Side-chain recognition of a DUF721 protein by an antibody Fv

The starting design is an antibody Fv modelled against a largely helical surface of a DUF721 domain-containing protein from Spirochaetales. Residues are numbered sequentially along each chain.

Target sequence: MVLRRLKIDPHDPKNSLGFAWQEIVTERLYPHVKIVDIKMHTLVLRADHPSWAQITMMQQKRIIGELQRRYPSLEITTIQVIT

Starting design: VH: EVQLVQSGGDLVQPGGSLRLSCAVSGFAPSKYVITWVRQAPGRGLEWVSLIVGSKVIFYADSVKGRFTISRDNSKNTLYLQMNSLRVEDTAVYYCARVDIIPNAGVYFGYWGQGTLVTVSS VL: DIQMTQSPSALSASVGDRVTITCQASQDIDDDLNWYQQKPGKAPKLLIYDASTLHTGVPSRFSGGGSGTDFTFTISSLQPEDIATYYCHQLYEVPTTFGQGTKVELK

Here is the predicted structure of the unmutated complex.
Amino acid sequence: MVLRRLKIDPHDPKNSLGFAWQEIVTERLYPHVKIVDIKMHTLVLRADHPSWAQITMMQQKRIIGELQRRYPSLEITTIQVIT
Amino acid sequence: EVQLVQSGGDLVQPGGSLRLSCAVSGFAPSKYVITWVRQAPGRGLEWVSLIVGSKVIFYADSVKGRFTISRDNSKNTLYLQMNSLRVEDTAVYYCARVDIIPNAGVYFGYWGQGTLVTVSS
Amino acid sequence: DIQMTQSPSALSASVGDRVTITCQASQDIDDDLNWYQQKPGKAPKLLIYDASTLHTGVPSRFSGGGSGTDFTFTISSLQPEDIATYYCHQLYEVPTTFGQGTKVELK
């Protein structure tokens, strides 16, 4: 996988998110679901298989809740998963 | 019309094996999360396992290593293979479809009719 | 794991009574809580999702509320056909879990 580069300033909370991603998703999802982009209020993720996209969306409220708790300034309210 | 029709329930002895079937119609099972939930007589609901596609499978700790969920897409059927059965596995077993509404609710929207498994010596 | 605790375990009420059932999650689950109705010998039936949203076709006498750890389920005016066991359910994380159930009977 080529991780799409986020526009990241060292002092920008988006840098911290990339490092925290494993803690936010379950250990089983982490190898299969990568952050691609942040567009306004949407976190865009890529799953390496449609099945992993479904399980990610099944846990959508937990993931959004963790994002809002840890990174309130990003104002993420929705998730989009592409494959 | 979405339907989940179950079969395979039986009386078995402890240590025995049994395979439950959940035949689905009205939707493509490969596109949905399918789950198994059981209910011991006079008791509450207990989640057993779920399958997402053919690759992503989760089990409750109480059945891990003994139960295997699988699917046959050509027959639109889900299976729960139960090995090393114990008296405490006695329950009505339900299969259900997980409905995922993006950025909204996730729930078990459609249920099979249930099938009784009795484990008794 | 998230434990779900319902109260009461059973209740008796008369037709027309207001019935309230509570559900407490062992950790914050936002509003990711479902309520199911189960009649004897039948599969559970979804009534409410996202703590307060009525599923299609569910009578308006049913309602739900709460967020975080404390949730309520209310039948505003109990009808004879509402005699059932009610379960709360979290799907916030796997393993998904149910409350122990609340049996509602006619007085």

Heavy CDR-H2 lies against target Ser51, Trp52, Gln54 and Ile55 and reaches the loop residue Arg28. CDR-H3 covers target Met57 and Met58 and hydrogen-bonds through its backbone to Gln60. Light Leu91 also meets Met58, while light Asp31, Asp32, Asp50 and Tyr92 gather around target Lys61. All structures here are predicted, and every change in binding is a model's estimate from them, with nothing measured.

The first design combines heavy V56I with light L91F and scores above the start. Heavy Ile56 keeps valine's contacts with target Ser51 and Trp52 and extends to Ile55, while light Phe91 rests on target Met58 as leucine did. Heavy Val52 loses a backbone hydrogen bond to target Ser51. Both edits plausibly bury more nonpolar surface, although their contributions cannot be separated. This design becomes the running best.

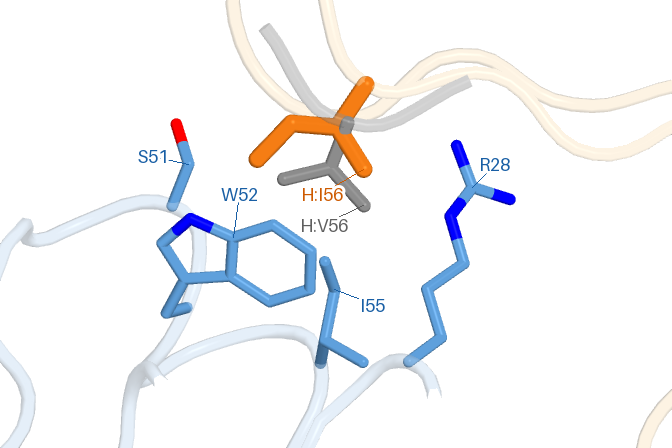
Heavy V56I beside target Arg28, Ser51, Trp52 and Ile55, with the old side chain gray, the new one orange and target residues blue. Only one of the repeated predictions is pictured each time, with dashes for its possible hydrogen bonds; a bond that most other predictions lack is treated as absent in the text.

With heavy V33I and heavy F58S, computed binding goes down. Position 33 shifts from target Met58 to Gln54. Heavy Ser58 hydrogen-bonds to target Arg28 but gives up the phenyl ring that lay against Arg28 and Ile55. A small polar group may be a poor exchange for that broad surface, though either edit could be responsible. Neither is kept.

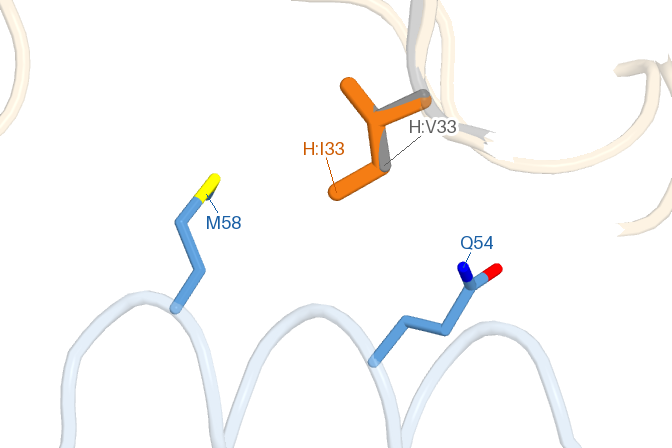
Heavy V33I with target Gln54 and Met58.

Heavy A104K scores level with the running best. The residue's backbone hydrogen bond moves from target Gln60 to Lys61, and the longer, charged side chain finds no partner of its own, which may explain the indifference. Alanine stays.

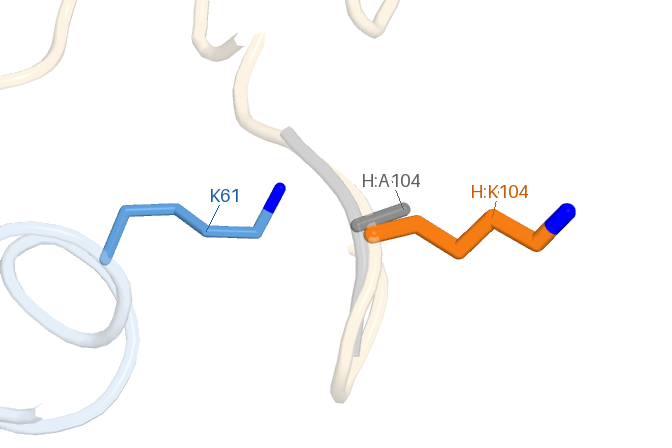
Heavy A104K near target Lys61.

Heavy V106T comes out ahead in the prediction. Valine made a nonpolar contact with target Met58, whereas threonine hydrogen-bonds to that residue's backbone; heavy Val33 meanwhile loses touch with Met58. Threonine has nearly the shape of valine, so it probably adds a polar interaction without demanding more room. The edit joins the running best.

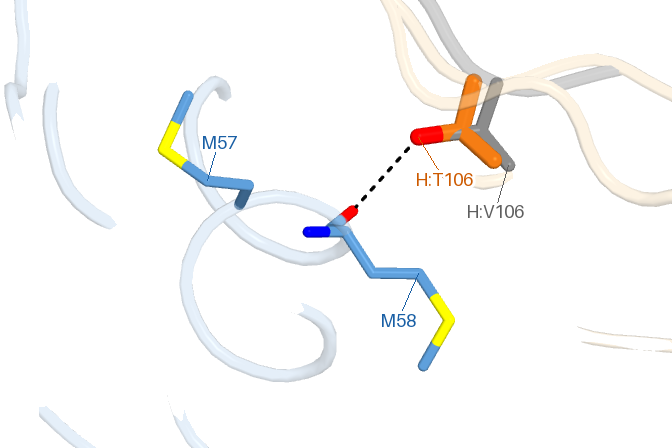
Heavy V106T beside target Met57 and Met58.

The predicted effect of heavy I100M is negative. Methionine retains isoleucine's contacts with target Met57 and Met58 and adds Gln54, and heavy Val33 returns to Met58. These contacts do not explain the decline, though a flexible chain may cost more to hold in place than a branched one. Isoleucine is retained.

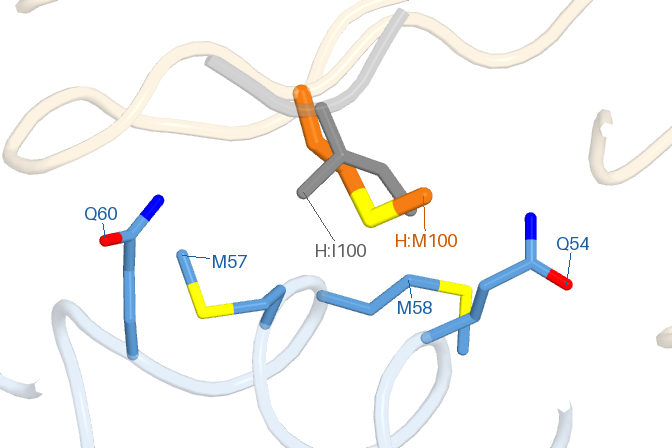
Heavy I100M among target Gln54, Met57, Met58 and Gln60.

Light Y92E scores below the running best. Tyrosine lies along target Lys61 and Arg62 and, in the running best, hydrogen-bonds to Arg69. Glutamate keeps only the Arg62 contact and forms no salt bridge, despite the positive surroundings. A ring that spans the long stems of these basic side chains seems more useful than a matching charge, and tyrosine remains.

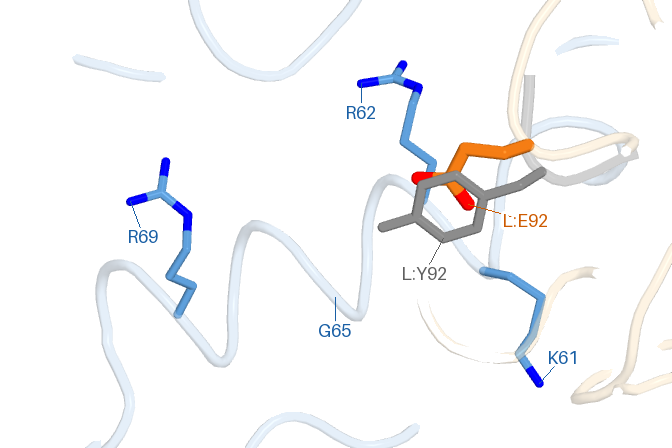
Light Y92E with target Lys61, Arg62, Gly65 and Arg69.

Pairing heavy V52Y with light Y92N sends computed binding sharply down. Heavy Tyr52 meets the same target residues as valine, namely Ser51, Gln54 and Ile55, but heavy Lys31 loses its backbone hydrogen bond to Gln54, perhaps a sign of crowding. Light Asn92 holds on to target Arg62 and loses Lys61 and Arg69. A new salt bridge from light Glu93 to Arg62 does not compensate, and both edits are dropped.

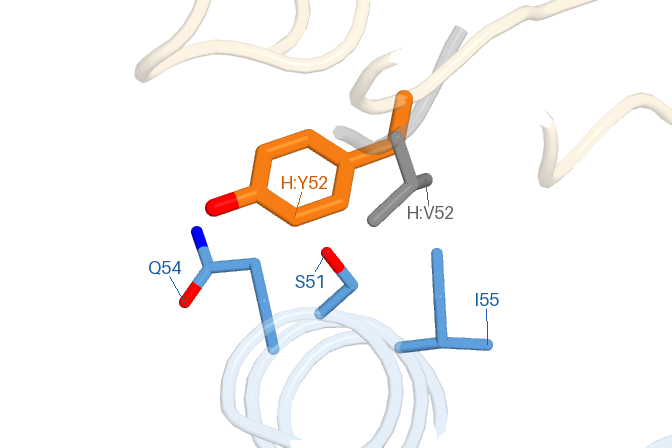
Heavy V52Y against target Ser51, Gln54 and Ile55.

Heavy G105N leaves computed binding essentially unchanged. Asparagine, like glycine, only grazes target Lys61, while heavy Thr106 gains a contact with Met58. The position appears too peripheral for an amide to matter, and glycine is kept.

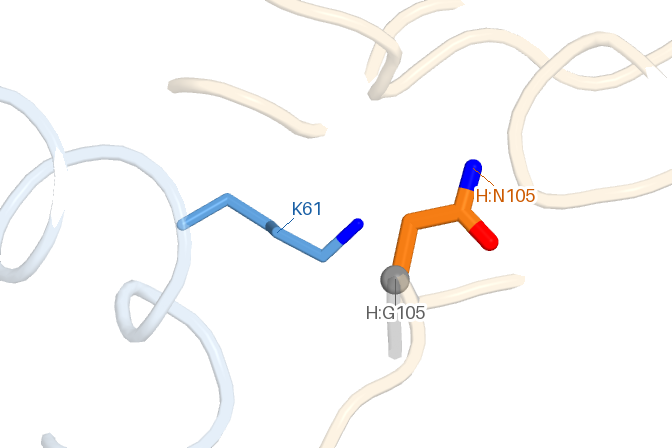
Heavy G105N near target Lys61.

Heavy I100M together with heavy T106Y falls far behind in the prediction. The model cannot place this design reliably, so no new contacts can be set against those of the original residues at target Met57 and Met58. Methionine alone brought a smaller decline, which suggests that the bulky tyrosine adds to the damage. Neither edit goes forward.

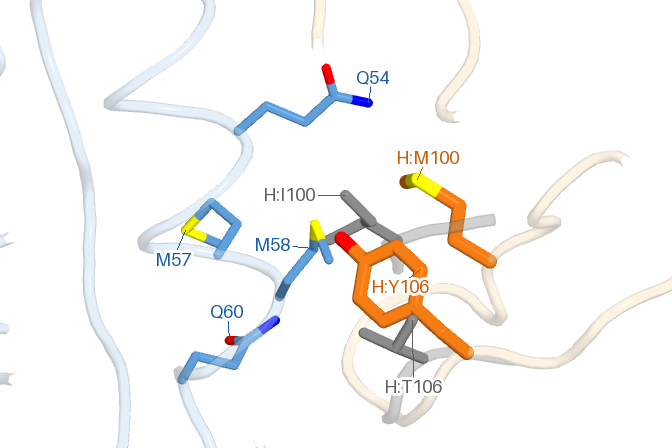
Heavy T106Y and heavy I100M with target Gln54, Met57, Met58 and Gln60.

Heavy I56M with light D50A is disfavored by the calculation. Heavy Met56 keeps target Trp52 and Ile55 and reaches Arg28, but light Ala50 cannot replace the aspartate's salt bridge to target Lys61. Hydrogen bonds also vanish between heavy Ile57 and target Arg28 and between heavy Thr106 and target Met58, and heavy Ala104 switches from Gln60 to Lys61. The missing charge pair is a plausible cause, though not an isolated one. The running best stands.

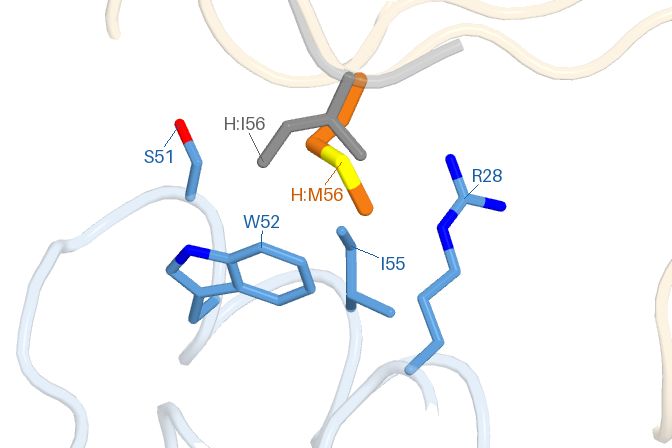
Heavy I56M beside target Arg28, Ser51, Trp52 and Ile55.

For heavy V52T with light D30N, the predicted effect is negative. Heavy Thr52 hydrogen-bonds to target Ser51 and still touches Ile55, but no longer sits against Gln54; its neighbours Gly53 and Ser54 gain backbone hydrogen bonds to the target. Light Asn30 loses the salt bridge that aspartate made with target Arg69. The added hydrogen bonds apparently do not repay the lost packing or charge, and the pair is set aside.

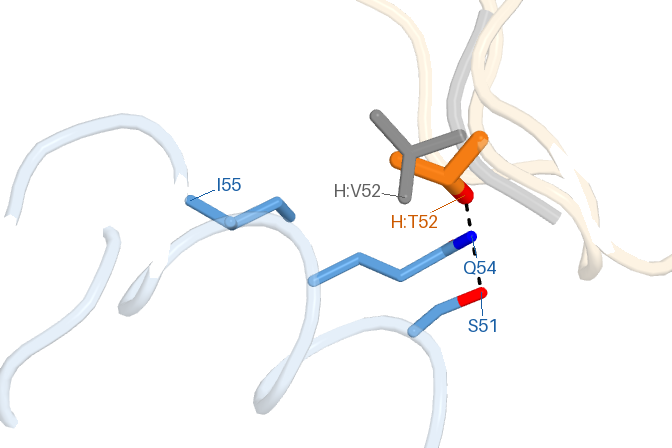
Heavy V52T against target Ser51, Gln54 and Ile55.

The design carrying heavy K31R and light F91I scores far below the running best. Heavy Arg31 preserves the backbone hydrogen bond to target Gln54, and light Ile91 still touches Met58. However, heavy Ile56 parts from target Ile55 and heavy Thr106 loses its hydrogen bond. Isoleucine may fill the space beside Met58 less well than a flat ring, but the contacts hardly account for so large a fall. Both edits are discarded.

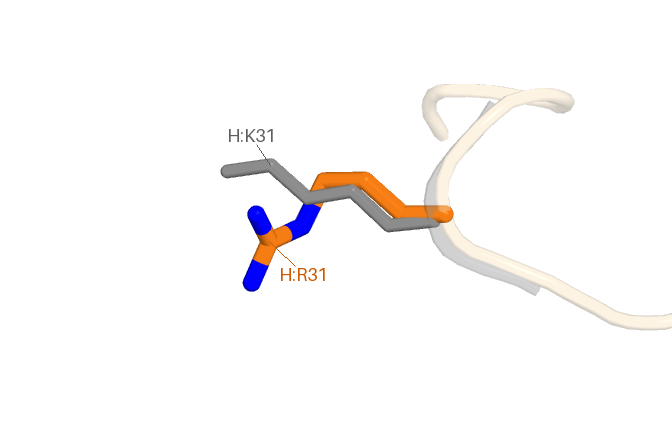
Heavy K31R, with no target residue close enough to be drawn.

Heavy K31F with light D32E comes out behind in the prediction. The backbone at heavy position 31 again keeps its bond to target Gln54. Light Glu32 adds a salt bridge to the existing contact with target Lys61, while the hydrogen bond from heavy Thr106 disappears. Lys61 already has acidic partners, so another may offer little, but the cause of the decline is unclear. Neither edit is adopted.

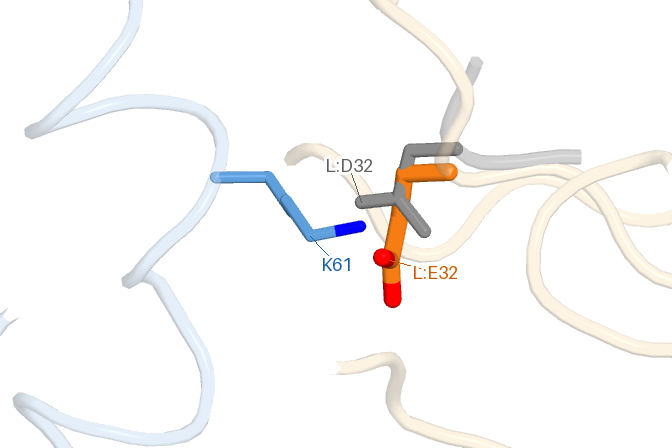
Light D32E beside target Lys61.

Heavy T106F is strongly disfavored by the calculation. Phenylalanine replaces the hydrogen bond to the target Met58 backbone with a nonpolar contact. Heavy Val33 regains Met58, but light Phe91 loses it, as though the two rings compete for space. Together with the tyrosine variant, this suggests that position 106 needs a compact side chain. Threonine stays.

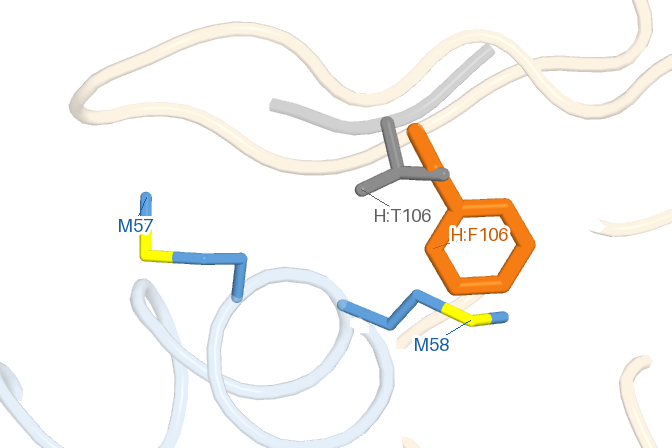
Heavy T106F beside target Met57 and Met58.

With heavy F58Y and light D30M, computed binding goes up. Heavy Tyr58 keeps an aromatic face on target Arg28 but leaves Ile55. Light Met30 gives up the salt bridge to target Arg69 and only brushes Lys61, Gly65 and Gln68, and heavy Thr106 loses its hydrogen bond. The contacts do not explain the gain, and neither edit can be credited alone. Both are carried forward.

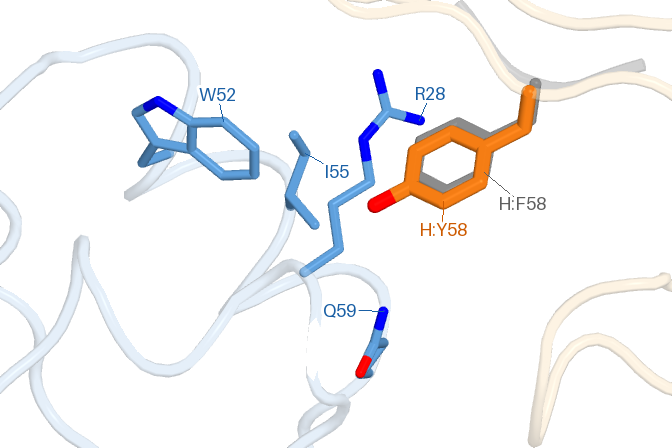
Heavy F58Y with target Arg28, Trp52, Ile55 and Gln59.

This design is the overall best, carrying heavy V56I, F58Y and V106T and light D30M and L91F. It scores far above the start, with a confidently predicted interface.

Final design: VH: EVQLVQSGGDLVQPGGSLRLSCAVSGFAPSKYVITWVRQAPGRGLEWVSLIVGSKIIYYADSVKGRFTISRDNSKNTLYLQMNSLRVEDTAVYYCARVDIIPNAGTYFGYWGQGTLVTVSS VL: DIQMTQSPSALSASVGDRVTITCQASQDIMDDLNWYQQKPGKAPKLLIYDASTLHTGVPSRFSGGGSGTDFTFTISSLQPEDIATYYCHQFYEVPTTFGQGTKVELK

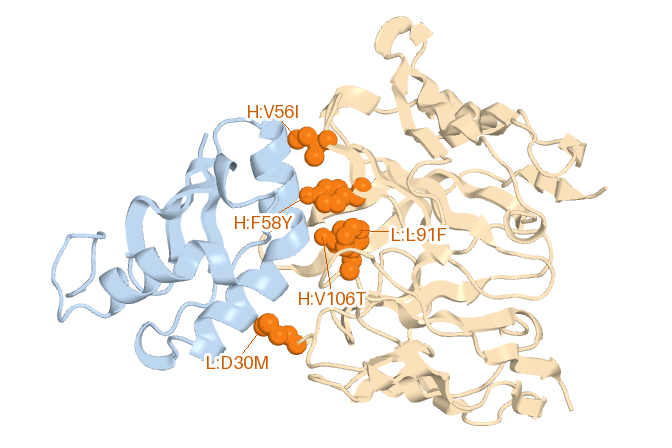
The whole final complex, with the target pale blue, the binder pale orange and side chains that differ from the start as orange spheres.

On this target, the predictions favor close nonpolar packing along the helical surface from Ser51 to Met58, supplied by branched side chains at heavy Val52, Ile56 and Ile100 and a ring at light Phe91. Heavy position 106 does best with the compact threonine, although its hydrogen bond is absent from the final model. The basic target residues suit aromatic partners, with heavy Tyr58 on Arg28 and light Tyr92 along Lys61 and Arg62. Light Asp31 and Asp50 pair with Lys61, whereas the charge at light position 30 appears dispensable. Backbone hydrogen bonds from heavy positions 31, 57, 101, 103 and 104 secure target Gln54, Arg28 and Gln60. The predictions argue against rings at heavy 106, methionine at heavy 100 and smaller polar residues at light 92. With less certainty, since these edits come in pairs, they also discourage changing heavy Val52, shrinking heavy 58 or light 91, and removing light Asp50.